Side-chain swaps in a minibinder for a PIN domain nuclease

The binder covers a mostly helical, nonpolar surface, edged by loops bearing charged residues, on the PIN domain nuclease of a Longimicrobium toxin-antitoxin system. All structures and outcomes here come from a prediction model rather than measurement, and real binding may differ.

Target sequence: MNRVLLDTHTFLWLTLEDGRLSSAARAMIDAEDTRALVSIVSLWEIGIKSGIGKLDLPDDFDSFVAAELRKRAIAILDLELAHVYRVHALPLHHRDPFDRMLVAQSLAEGIPVVGRDRELDAYGVDRRW

Starting binder, 91 residues: DKKADKKLEKRMERIQKLIKKDSSFLDEIVDEFQKLLKPSDKPFFEYVKKSGDPLVILAFIYLTLSGYKDDPKMFDALLDIVDKVLDKYEK

Predicted complex (target, then binder):
Amino acid sequence: MNRVLLDTHTFLWLTLEDGRLSSAARAMIDAEDTRALVSIVSLWEIGIKSGIGKLDLPDDFDSFVAAELRKRAIAILDLELAHVYRVHALPLHHRDPFDRMLVAQSLAEGIPVVGRDRELDAYGVDRRW
Amino acid sequence: DKKADKKLEKRMERIQKLIKKDSSFLDEIVDEFQKLLKPSDKPFFEYVKKSGDPLVILAFIYLTLSGYKDDPKMFDALLDIVDKVLDKYEK
């Protein structure tokens, strides 16, 4: 079973059925031998942005996330101590702390990231799009 | 936003110094955040506390503060909580 970590935008575009999700990314996420993961960090970011009015969801946050995770069999990647140690070691290429933690999780777990943001490449993450 | 970043960094420095002696104050910060934020956020805070690891809890505190930088009223309220808890434990 191949695991892939969805970055926050990829998770949103997948679950909101947004056309910005590339056909290659969709094929990877849908592959039979693949398990898609979303980080608890991405879910926390989405929850905050929805709550302050910076992100519109089709339902309340809890209902939306529960339904989409079940519908698509997406698992949650927990935040672990090893991820926290790794984020401290990252160079300062990118200032978004949510994205930095996703990169740290990807590198620590050896899991590729499905994401469009090429700036993540500077960290040496296996980014696919 | 540089002003908000400096405010956040100042509190993070105080937290990092205090964690070396006693990390129990982190749970208190999380509890006070939970009281101020929506009840729907409660499962995330319980998840964080169950980790049992002070550095994981600290990471969530940092991410929460970072996420609220675009809501200055809430951001300042959360920083005031951090200040009040730290003042209590630094004595």

The binder meets this surface mainly through its third and fourth helices. Every swap is made in the binder, and each trial is compared with the parent, the best design up to that point.

1. Q: Binder Leu63, in helix 4, rests against target Val41, Pro97 and Phe98. What is the predicted binding outcome of Leu63→Met? A: Impaired binding, so the swap is dropped. The model cannot place the variant with confidence. Methionine is also nonpolar, but its longer, more flexible chain may suit this patch less well in this parent.

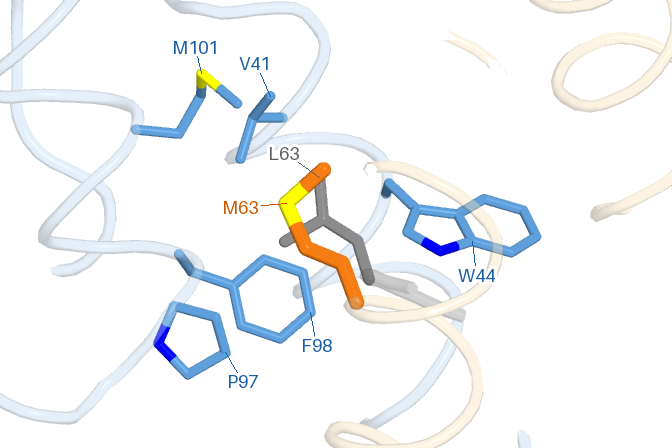
Leu63→Met with target Val41, Trp44, Pro97, Phe98 and Met101, showing the old side chain in gray, the new one in orange and the target's residues in blue. These views use one predicted model apiece and draw its polar contacts as dashes; only those that persist from model to model count as bonds in the text.

2. Q: Binder Ser66, in helix 4, only grazes target Pro97. Is Ser66→Trp bad news for predicted binding? A: No, neither good nor bad, and the parent stays. Tryptophan spreads across target Arg95, Asp96, Pro97 and Phe98. There seems to be room for a large ring, though the added contact brings no clear benefit.

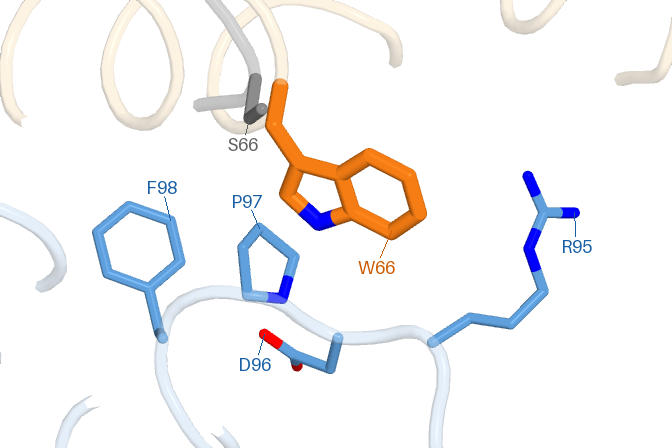
Ser66→Trp with target Arg95, Asp96, Pro97 and Phe98.

3. Q: Binder Tyr47, in helix 3, lies against target Ile40 and Asp78, and hydrogen bonds to Asp78 and the Leu79 backbone. Is Tyr47→Leu expected to be deleterious to binding? A: Yes, deleterious, and it is discarded. No reliable complex emerges. Leucine's side chain cannot form hydrogen bonds, which probably matters at this polar edge.

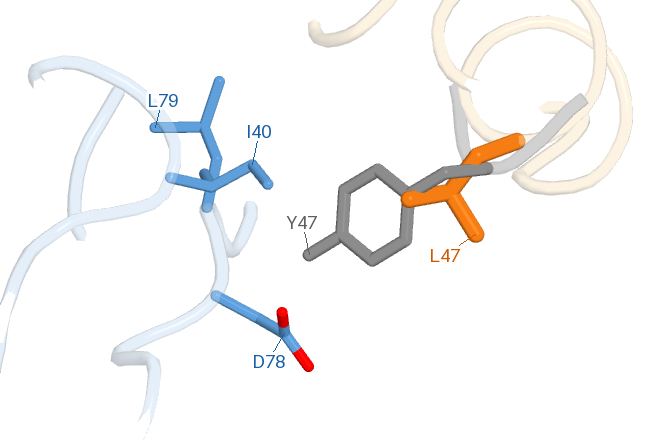
Tyr47→Leu with target Ile40, Asp78 and Leu79.

4. Q: Binder Ser40, in helix 3, brushes target Asp62, Tyr47 bonds to target Asp78 and Leu79, and Thr64, in helix 4, touches and hydrogen bonds to target Trp44. Should a variant with Ser40→Ala, Tyr47→Lys and Thr64→Ser bind worse than the parent? A: Yes, it is predicted to bind far worse and is rejected. Its position on the target is uncertain. Losing the tyrosine ring or the threonine methyl could loosen the fit, but the three effects cannot be separated.

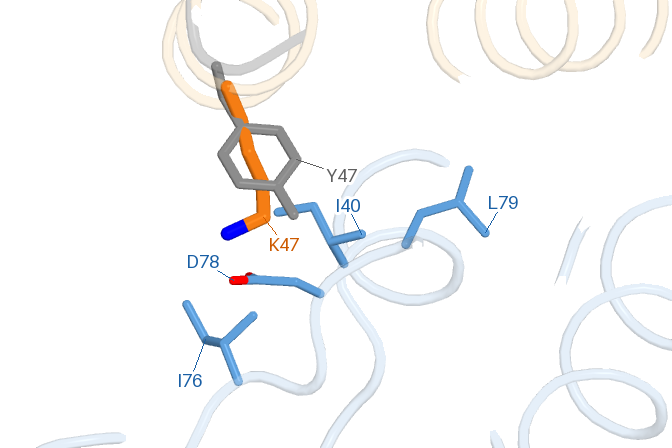
Tyr47→Lys, overlaid on the parent's pose, with target Ile40, Ile76, Asp78 and Leu79.

5. Q: Binder Phe45, in helix 3, leans on target Trp44. In helix 4, Ser66 grazes target Pro97, and Gly67 skims target Ile48, Ile52 and Phe98. How do Phe45→Ile, Ser66→Val and Gly67→Ala together affect predicted binding? A: They impair it greatly, and none is kept. The model finds no convincing arrangement. An aromatic contact may be missed, or alanine may crowd a space that suits glycine.

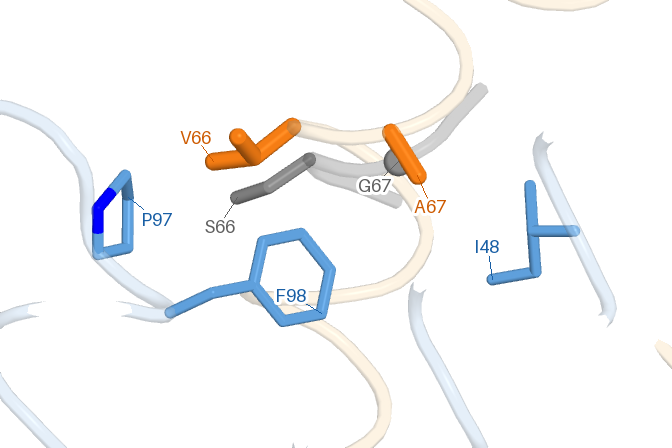
Gly67→Ala and Ser66→Val with target Ile48, Pro97 and Phe98.

6. Q: Binder Asp5, in helix 1, has no lasting target contact, loop residue Lys38 brushes target Gly51, and Tyr68, in helix 4, covers target Ile48 and Ile52. Are Asp5→Val, Lys38→Asn and Tyr68→Ile bad news for modelled binding? A: Yes, bad news, and the parent stands. Ile68 reaches only target Ile52, while Val5 and Asn38 make no consistent contact. Binder Thr64 picks up target Ile48, but binder Asp41 leaves target Trp44. The smaller side chain at 68 is one possible cause among the three.

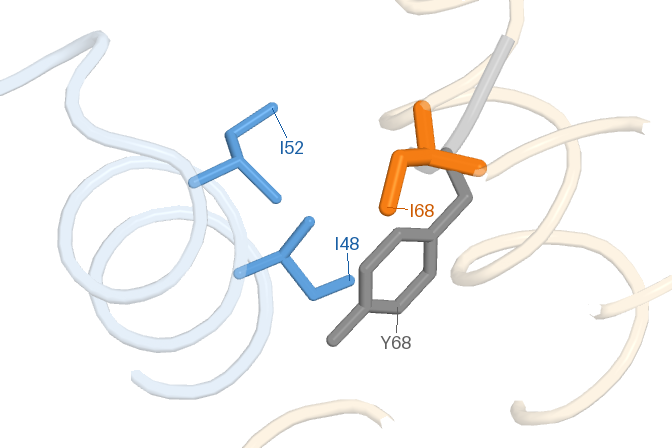
Tyr68→Ile with target Ile48 and Ile52.

7. Q: Binder Leu63 sits on target Val41, Pro97 and Phe98, while Gly67 and Tyr68 face target Ile48 and Ile52. Is the combination Leu63→Ile, Gly67→Val and Tyr68→Glu predicted to be deleterious? A: Yes, severely, and it is dropped. No dependable binding mode appears. Isoleucine and valine branch close to the backbone and may fit this helix poorly, while glutamate brings charge to a nonpolar patch. Any of these could contribute.

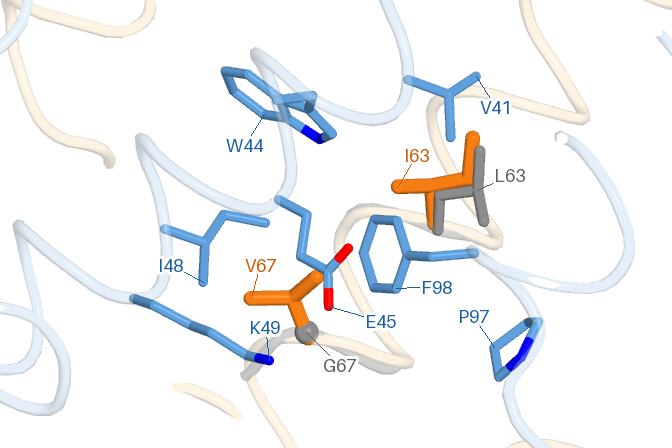
Leu63→Ile and Gly67→Val, overlaid on the parent's pose, with target Val41, Trp44, Ile48, Pro97 and Phe98.

8. Q: Binder Asp5 makes no regular contact with the target. Should the Asp5→Asn variant be expected to bind worse than the parent? A: Yes, it is predicted to bind worse and is set aside. Asn5 makes no regular contact either, yet binder Val56 loses its contact with target Leu79, and binder Thr64 its packing against target Trp44. The contacts do not explain how removing this charge has that effect.

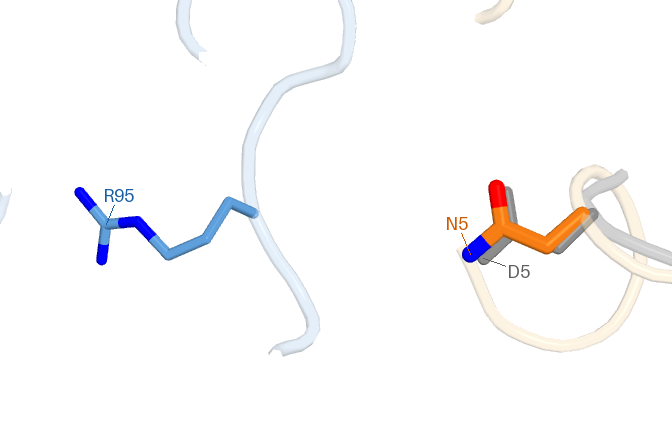
Asp5→Asn with target Arg95.

9. Q: Binder Tyr47 touches target Ile40 and hydrogen bonds to target Asp78 and the Leu79 backbone. What is the predicted outcome of Tyr47→His? A: Improved binding, making this the new parent. Histidine nestles against target Ile40, Asp78 and Leu79, keeping the backbone hydrogen bond but not the one to Asp78. Binder Leu37 gains target Trp44, while binder Phe44 loses target Leu43 and Phe61. A compact polar ring may fit this edge best, offering bonding that leucine lacks and rigidity that lysine lacks.

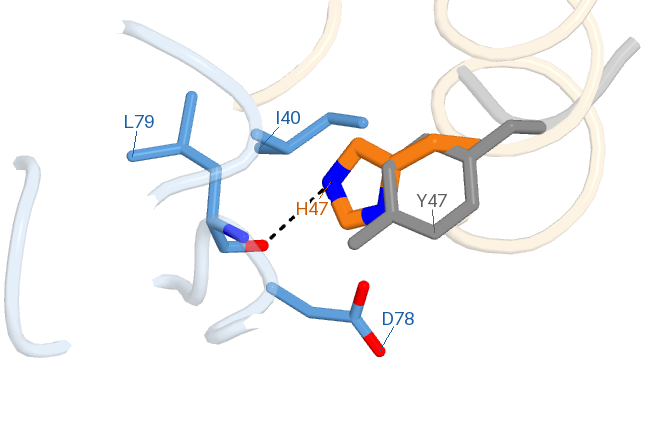
Tyr47→His with target Ile40, Asp78 and Leu79.

10. Q: Binder Asp70, in the loop after helix 4, lightly touches target Ile52 and Lys54. Is Asp70→Gln bad news for predicted binding? A: Yes, it is, and aspartate stays. Glutamine makes the same faint contacts, but binder Leu37 parts from target Trp44, and binder His47 loses its bond to the target's Leu79 backbone. A negative charge near target Lys54 may help even without a salt bridge.

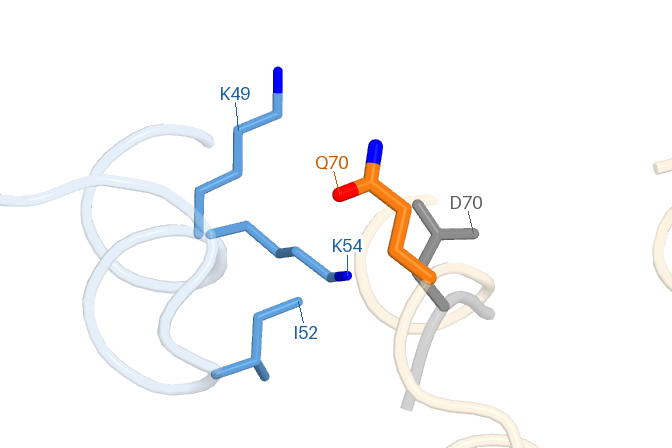
Asp70→Gln with target Lys49, Ile52 and Lys54.

11. Q: Binder Leu63 still meets target Val41, Pro97 and Phe98. In the parent carrying His47, is Leu63→Met expected to be deleterious? A: Yes, strongly so, and it is rejected. Methionine keeps target Val41 and Phe98 but trades Pro97 for Met101, and binder Leu37 loses target Trp44. The longer chain appears to sit differently, perhaps unsettling the fit around it.

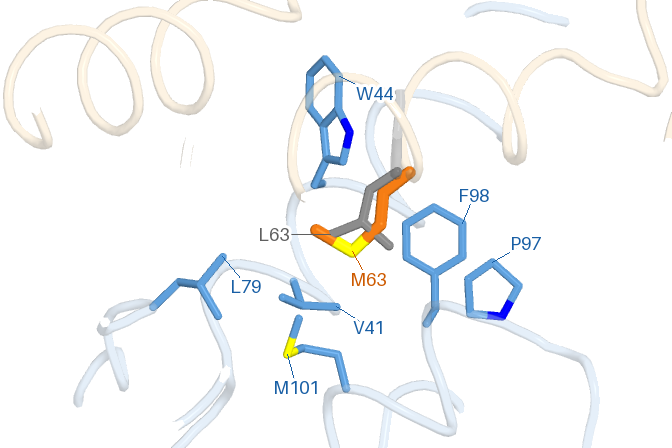
Leu63→Met with target Val41, Trp44, Pro97, Phe98 and Met101.

12. Q: Binder loop residue Leu37 touches target Trp44. In helix 4, Val56 meets target Leu79 and Leu81, and Tyr62 lies on target Pro97. Should a variant with Leu37→Ala, Val56→Gln and Tyr62→Phe bind worse than the parent? A: Yes, far worse by prediction, so the parent remains. The model cannot settle on a complex. Shortening Leu37 or setting polar glutamine against two leucines could be costly, though no swap is isolated.

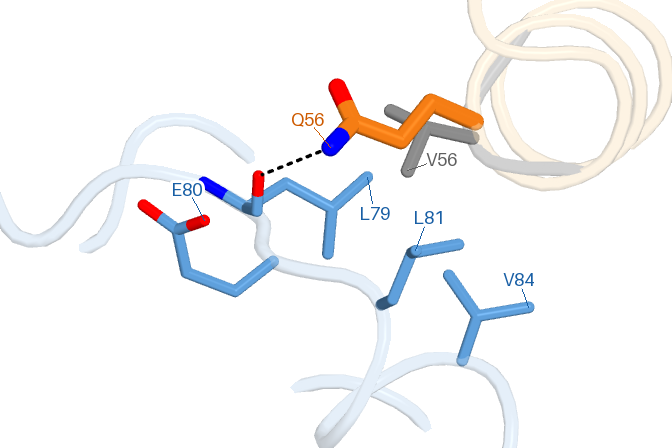
Val56→Gln with target Leu79, Glu80, Leu81 and Val84.

13. Q: In this parent, binder Ser40 sits against target Phe61. What does Ser40→Gln do to predicted binding? A: It impairs binding and is not adopted. Glutamine keeps that contact and hydrogen bonds to the target's Gly47 backbone, while binder Phe44 regains target Leu43 and Phe61. However, binder His47 loses its bond to the target's Leu79 backbone. The larger side chain may nudge helix 3 out of its preferred position.

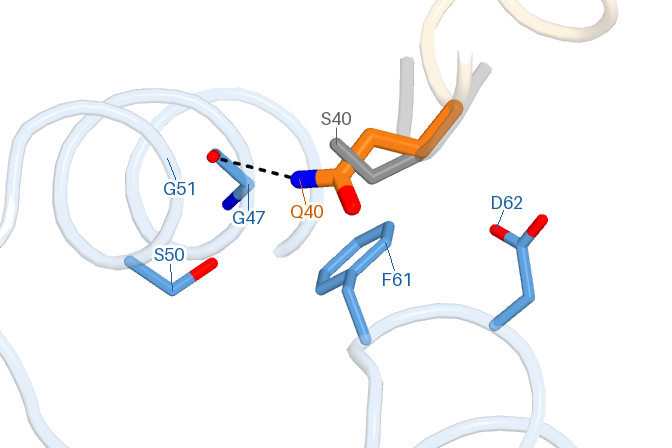
Ser40→Gln with target Gly47, Ser50, Gly51, Phe61 and Asp62.

14. Q: Binder Phe44, in helix 3, presses against target Ile40 and Trp44. Is Phe44→Val bad news for modelled binding? A: Yes, bad news, and it is discarded. Valine touches both residues, and binder Val56 gains target Glu80, but binder His47 loses its packing with target Asp78 and its bond to the Leu79 backbone. Valine is probably too short to fill the space as well.

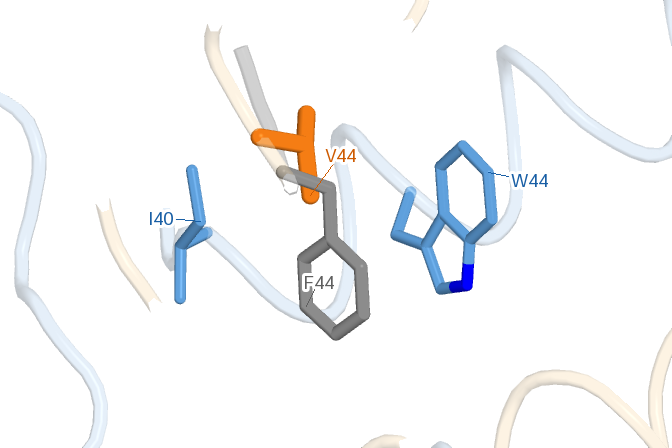
Phe44→Val with target Ile40 and Trp44.

15. Q: Binder Ser51, in helix 3, has no persistent target contact. Is Ser51→Lys predicted to be deleterious? A: No, it is advantageous, and the variant becomes the parent. Lysine forms salt bridges with target Asp78 and Glu80 and takes over the Leu79 backbone bond from binder His47. Binder Phe60 gains target Ile40 and Leu79, while binder Leu37 loses target Trp44. A long, positive side chain reaching this acidic loop likely explains the gain.

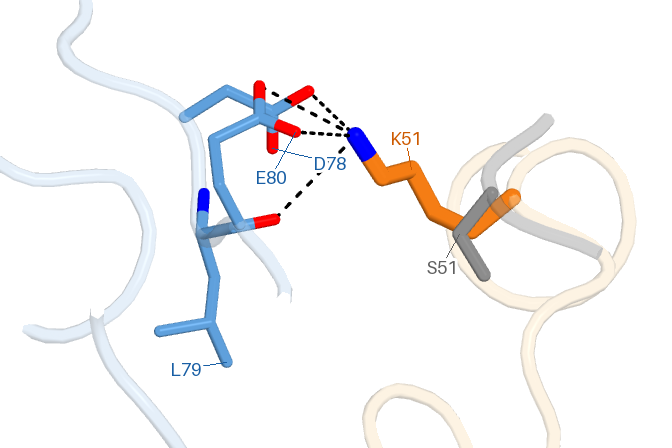
Ser51→Lys with target Asp78, Leu79 and Glu80.

16. Q: Binder Phe44, Phe45 and Thr64 all meet target Trp44, with Phe44 also touching target Ile40 and Thr64 supplying a hydrogen bond. Should a variant with Phe44→Val, Phe45→Trp and Thr64→Lys bind worse than the parent? A: Yes, predicted binding is much worse, and all three are dropped. No trustworthy placement is found. Val44 is unfavorable alone in trial 14, and added bulk and charge around the target's tryptophan may compound the damage.

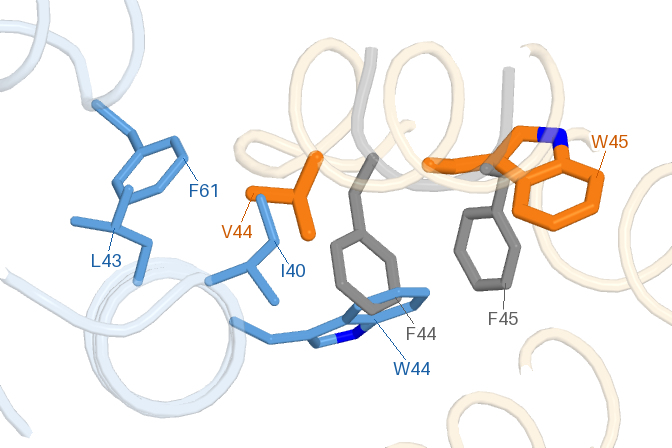
Phe44→Val and Phe45→Trp with target Ile40, Leu43, Trp44 and Phe61.

17. Q: Binder Glu9, in helix 1, has no stable target contact, Phe44 meets target Ile40 and Trp44, and Ser66 grazes target Pro97. What is the predicted outcome of Glu9→Asp, Phe44→Met and Ser66→Trp? A: Improved binding, and all three are carried forward. Met44 keeps both partners, Trp66 covers target Asp96, Pro97 and Phe98, and Asp9 has no stable contact. Binder Phe60 loses target Ile40 and Leu79. Methionine may supply the reach that valine lacks, but credit belongs to the set, especially as Trp66 alone is neutral in trial 2.

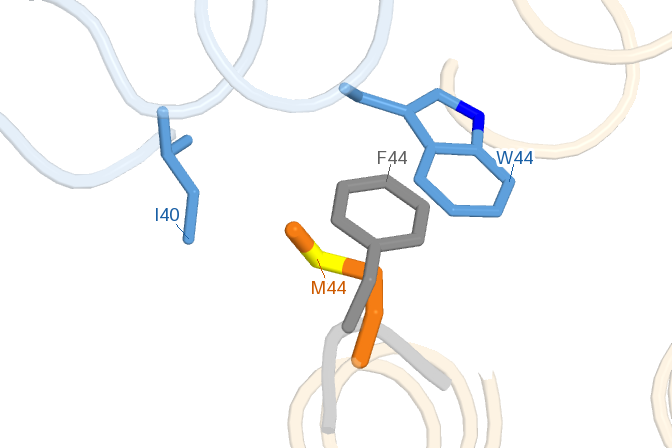
Phe44→Met with target Ile40 and Trp44.

18. Q: Binder Ser40 brushes target Asp62, Val56 meets target Leu79 and Leu81, and Tyr68 covers target Ile48 and Ile52. Are Ser40→Met, Val56→Ile and Tyr68→Phe bad news for predicted binding? A: Yes, and the parent is retained. Met40 reaches target Ile48 and Gly51, Ile56 adds target Glu80, and Phe68 keeps tyrosine's partners. Binder Asp41, however, now lies near target Asp62. Repulsion between these negative charges may outweigh the extra packing.

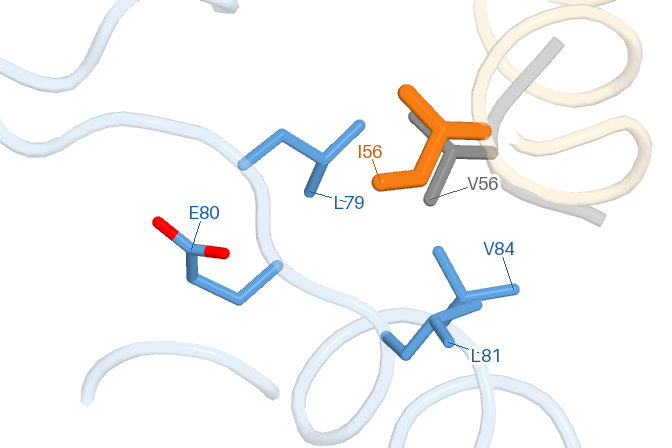
Val56→Ile with target Leu79, Glu80, Leu81 and Val84.

19. Q: In binder helix 4, Leu58 has no regular target contact, Tyr62 lies on target Pro97, and Leu63 meets target Val41, Pro97 and Phe98. Is the combination Leu58→Val, Tyr62→Asp and Leu63→Met expected to be deleterious? A: No, it is about neutral, so the parent stays. Binder Asp62 keeps target Pro97 and forms a salt bridge with target Arg95, while Val58 makes no regular contact. Met63 trades target Val41 for Trp44 and Met101. Among other shifts, binder Phe45 leaves target Trp44, and binder His47 loses a hydrogen bond to target Asp78. The salt bridge may offset methionine's cost, or the altered surroundings may accommodate it better.

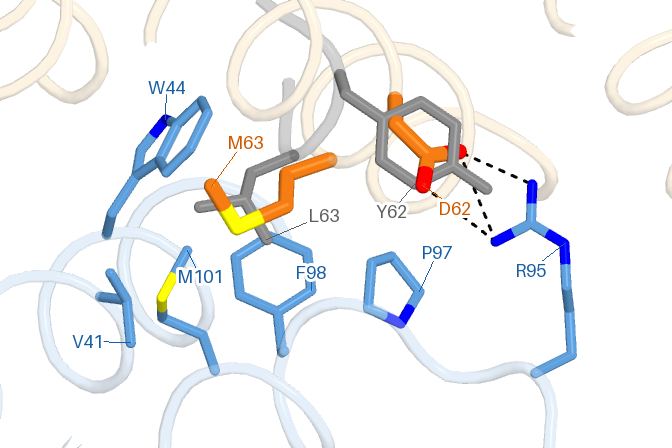
Leu63→Met and Tyr62→Asp with target Val41, Trp44, Arg95, Pro97, Phe98 and Met101.

The best design overall comes from trial 17 and carries Glu9→Asp, Phe44→Met, Tyr47→His, Ser51→Lys and Ser66→Trp. It is predicted to bind far better than the starting design, with a confidently modelled interface.

Final binder: DKKADKKLDKRMERIQKLIKKDSSFLDEIVDEFQKLLKPSDKPMFEHVKKKGDPLVILAFIYLTLWGYKDDPKMFDALLDIVDKVLDKYEK

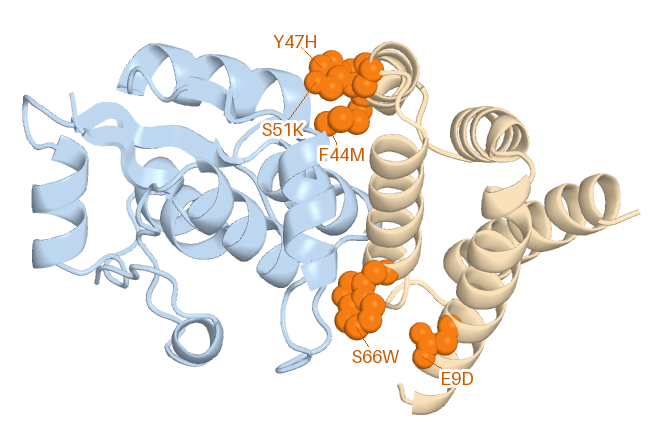
The whole final complex, with the target in pale blue, the binder in pale orange and the side chains that differ from the start as orange spheres.

The predictions favor a binder that surrounds target Trp44 with a long nonpolar side chain at binder position 44, aromatic Phe45 and Phe60, Asp41 alongside and a hydrogen bond from Thr64. Binder Leu63 suits target Val41, Pro97 and Phe98, with room for Trp66 nearby. Binder Tyr68 covers target Ile48 and Ile52, while Leu55 and Val56 provide nonpolar cover around target Leu81. At the target's acidic loop, the predictions favor a small polar ring, binder His47, beside Asp78, and a positive side chain, binder Lys51, reaching both Asp78 and Glu80. These two are the only gains isolated by single swaps.

In the binder, the predictions argue against leucine at 47, valine at 44, methionine alone at 63, glutamine at 40 and neutralizing Asp5 or Asp70. Enlarging Gly67 and replacing Phe45, Thr64 or Tyr68 also look risky, though these are tested only in combinations. Added contacts do not by themselves improve predicted binding, and are best judged alongside what shifts elsewhere in the interface.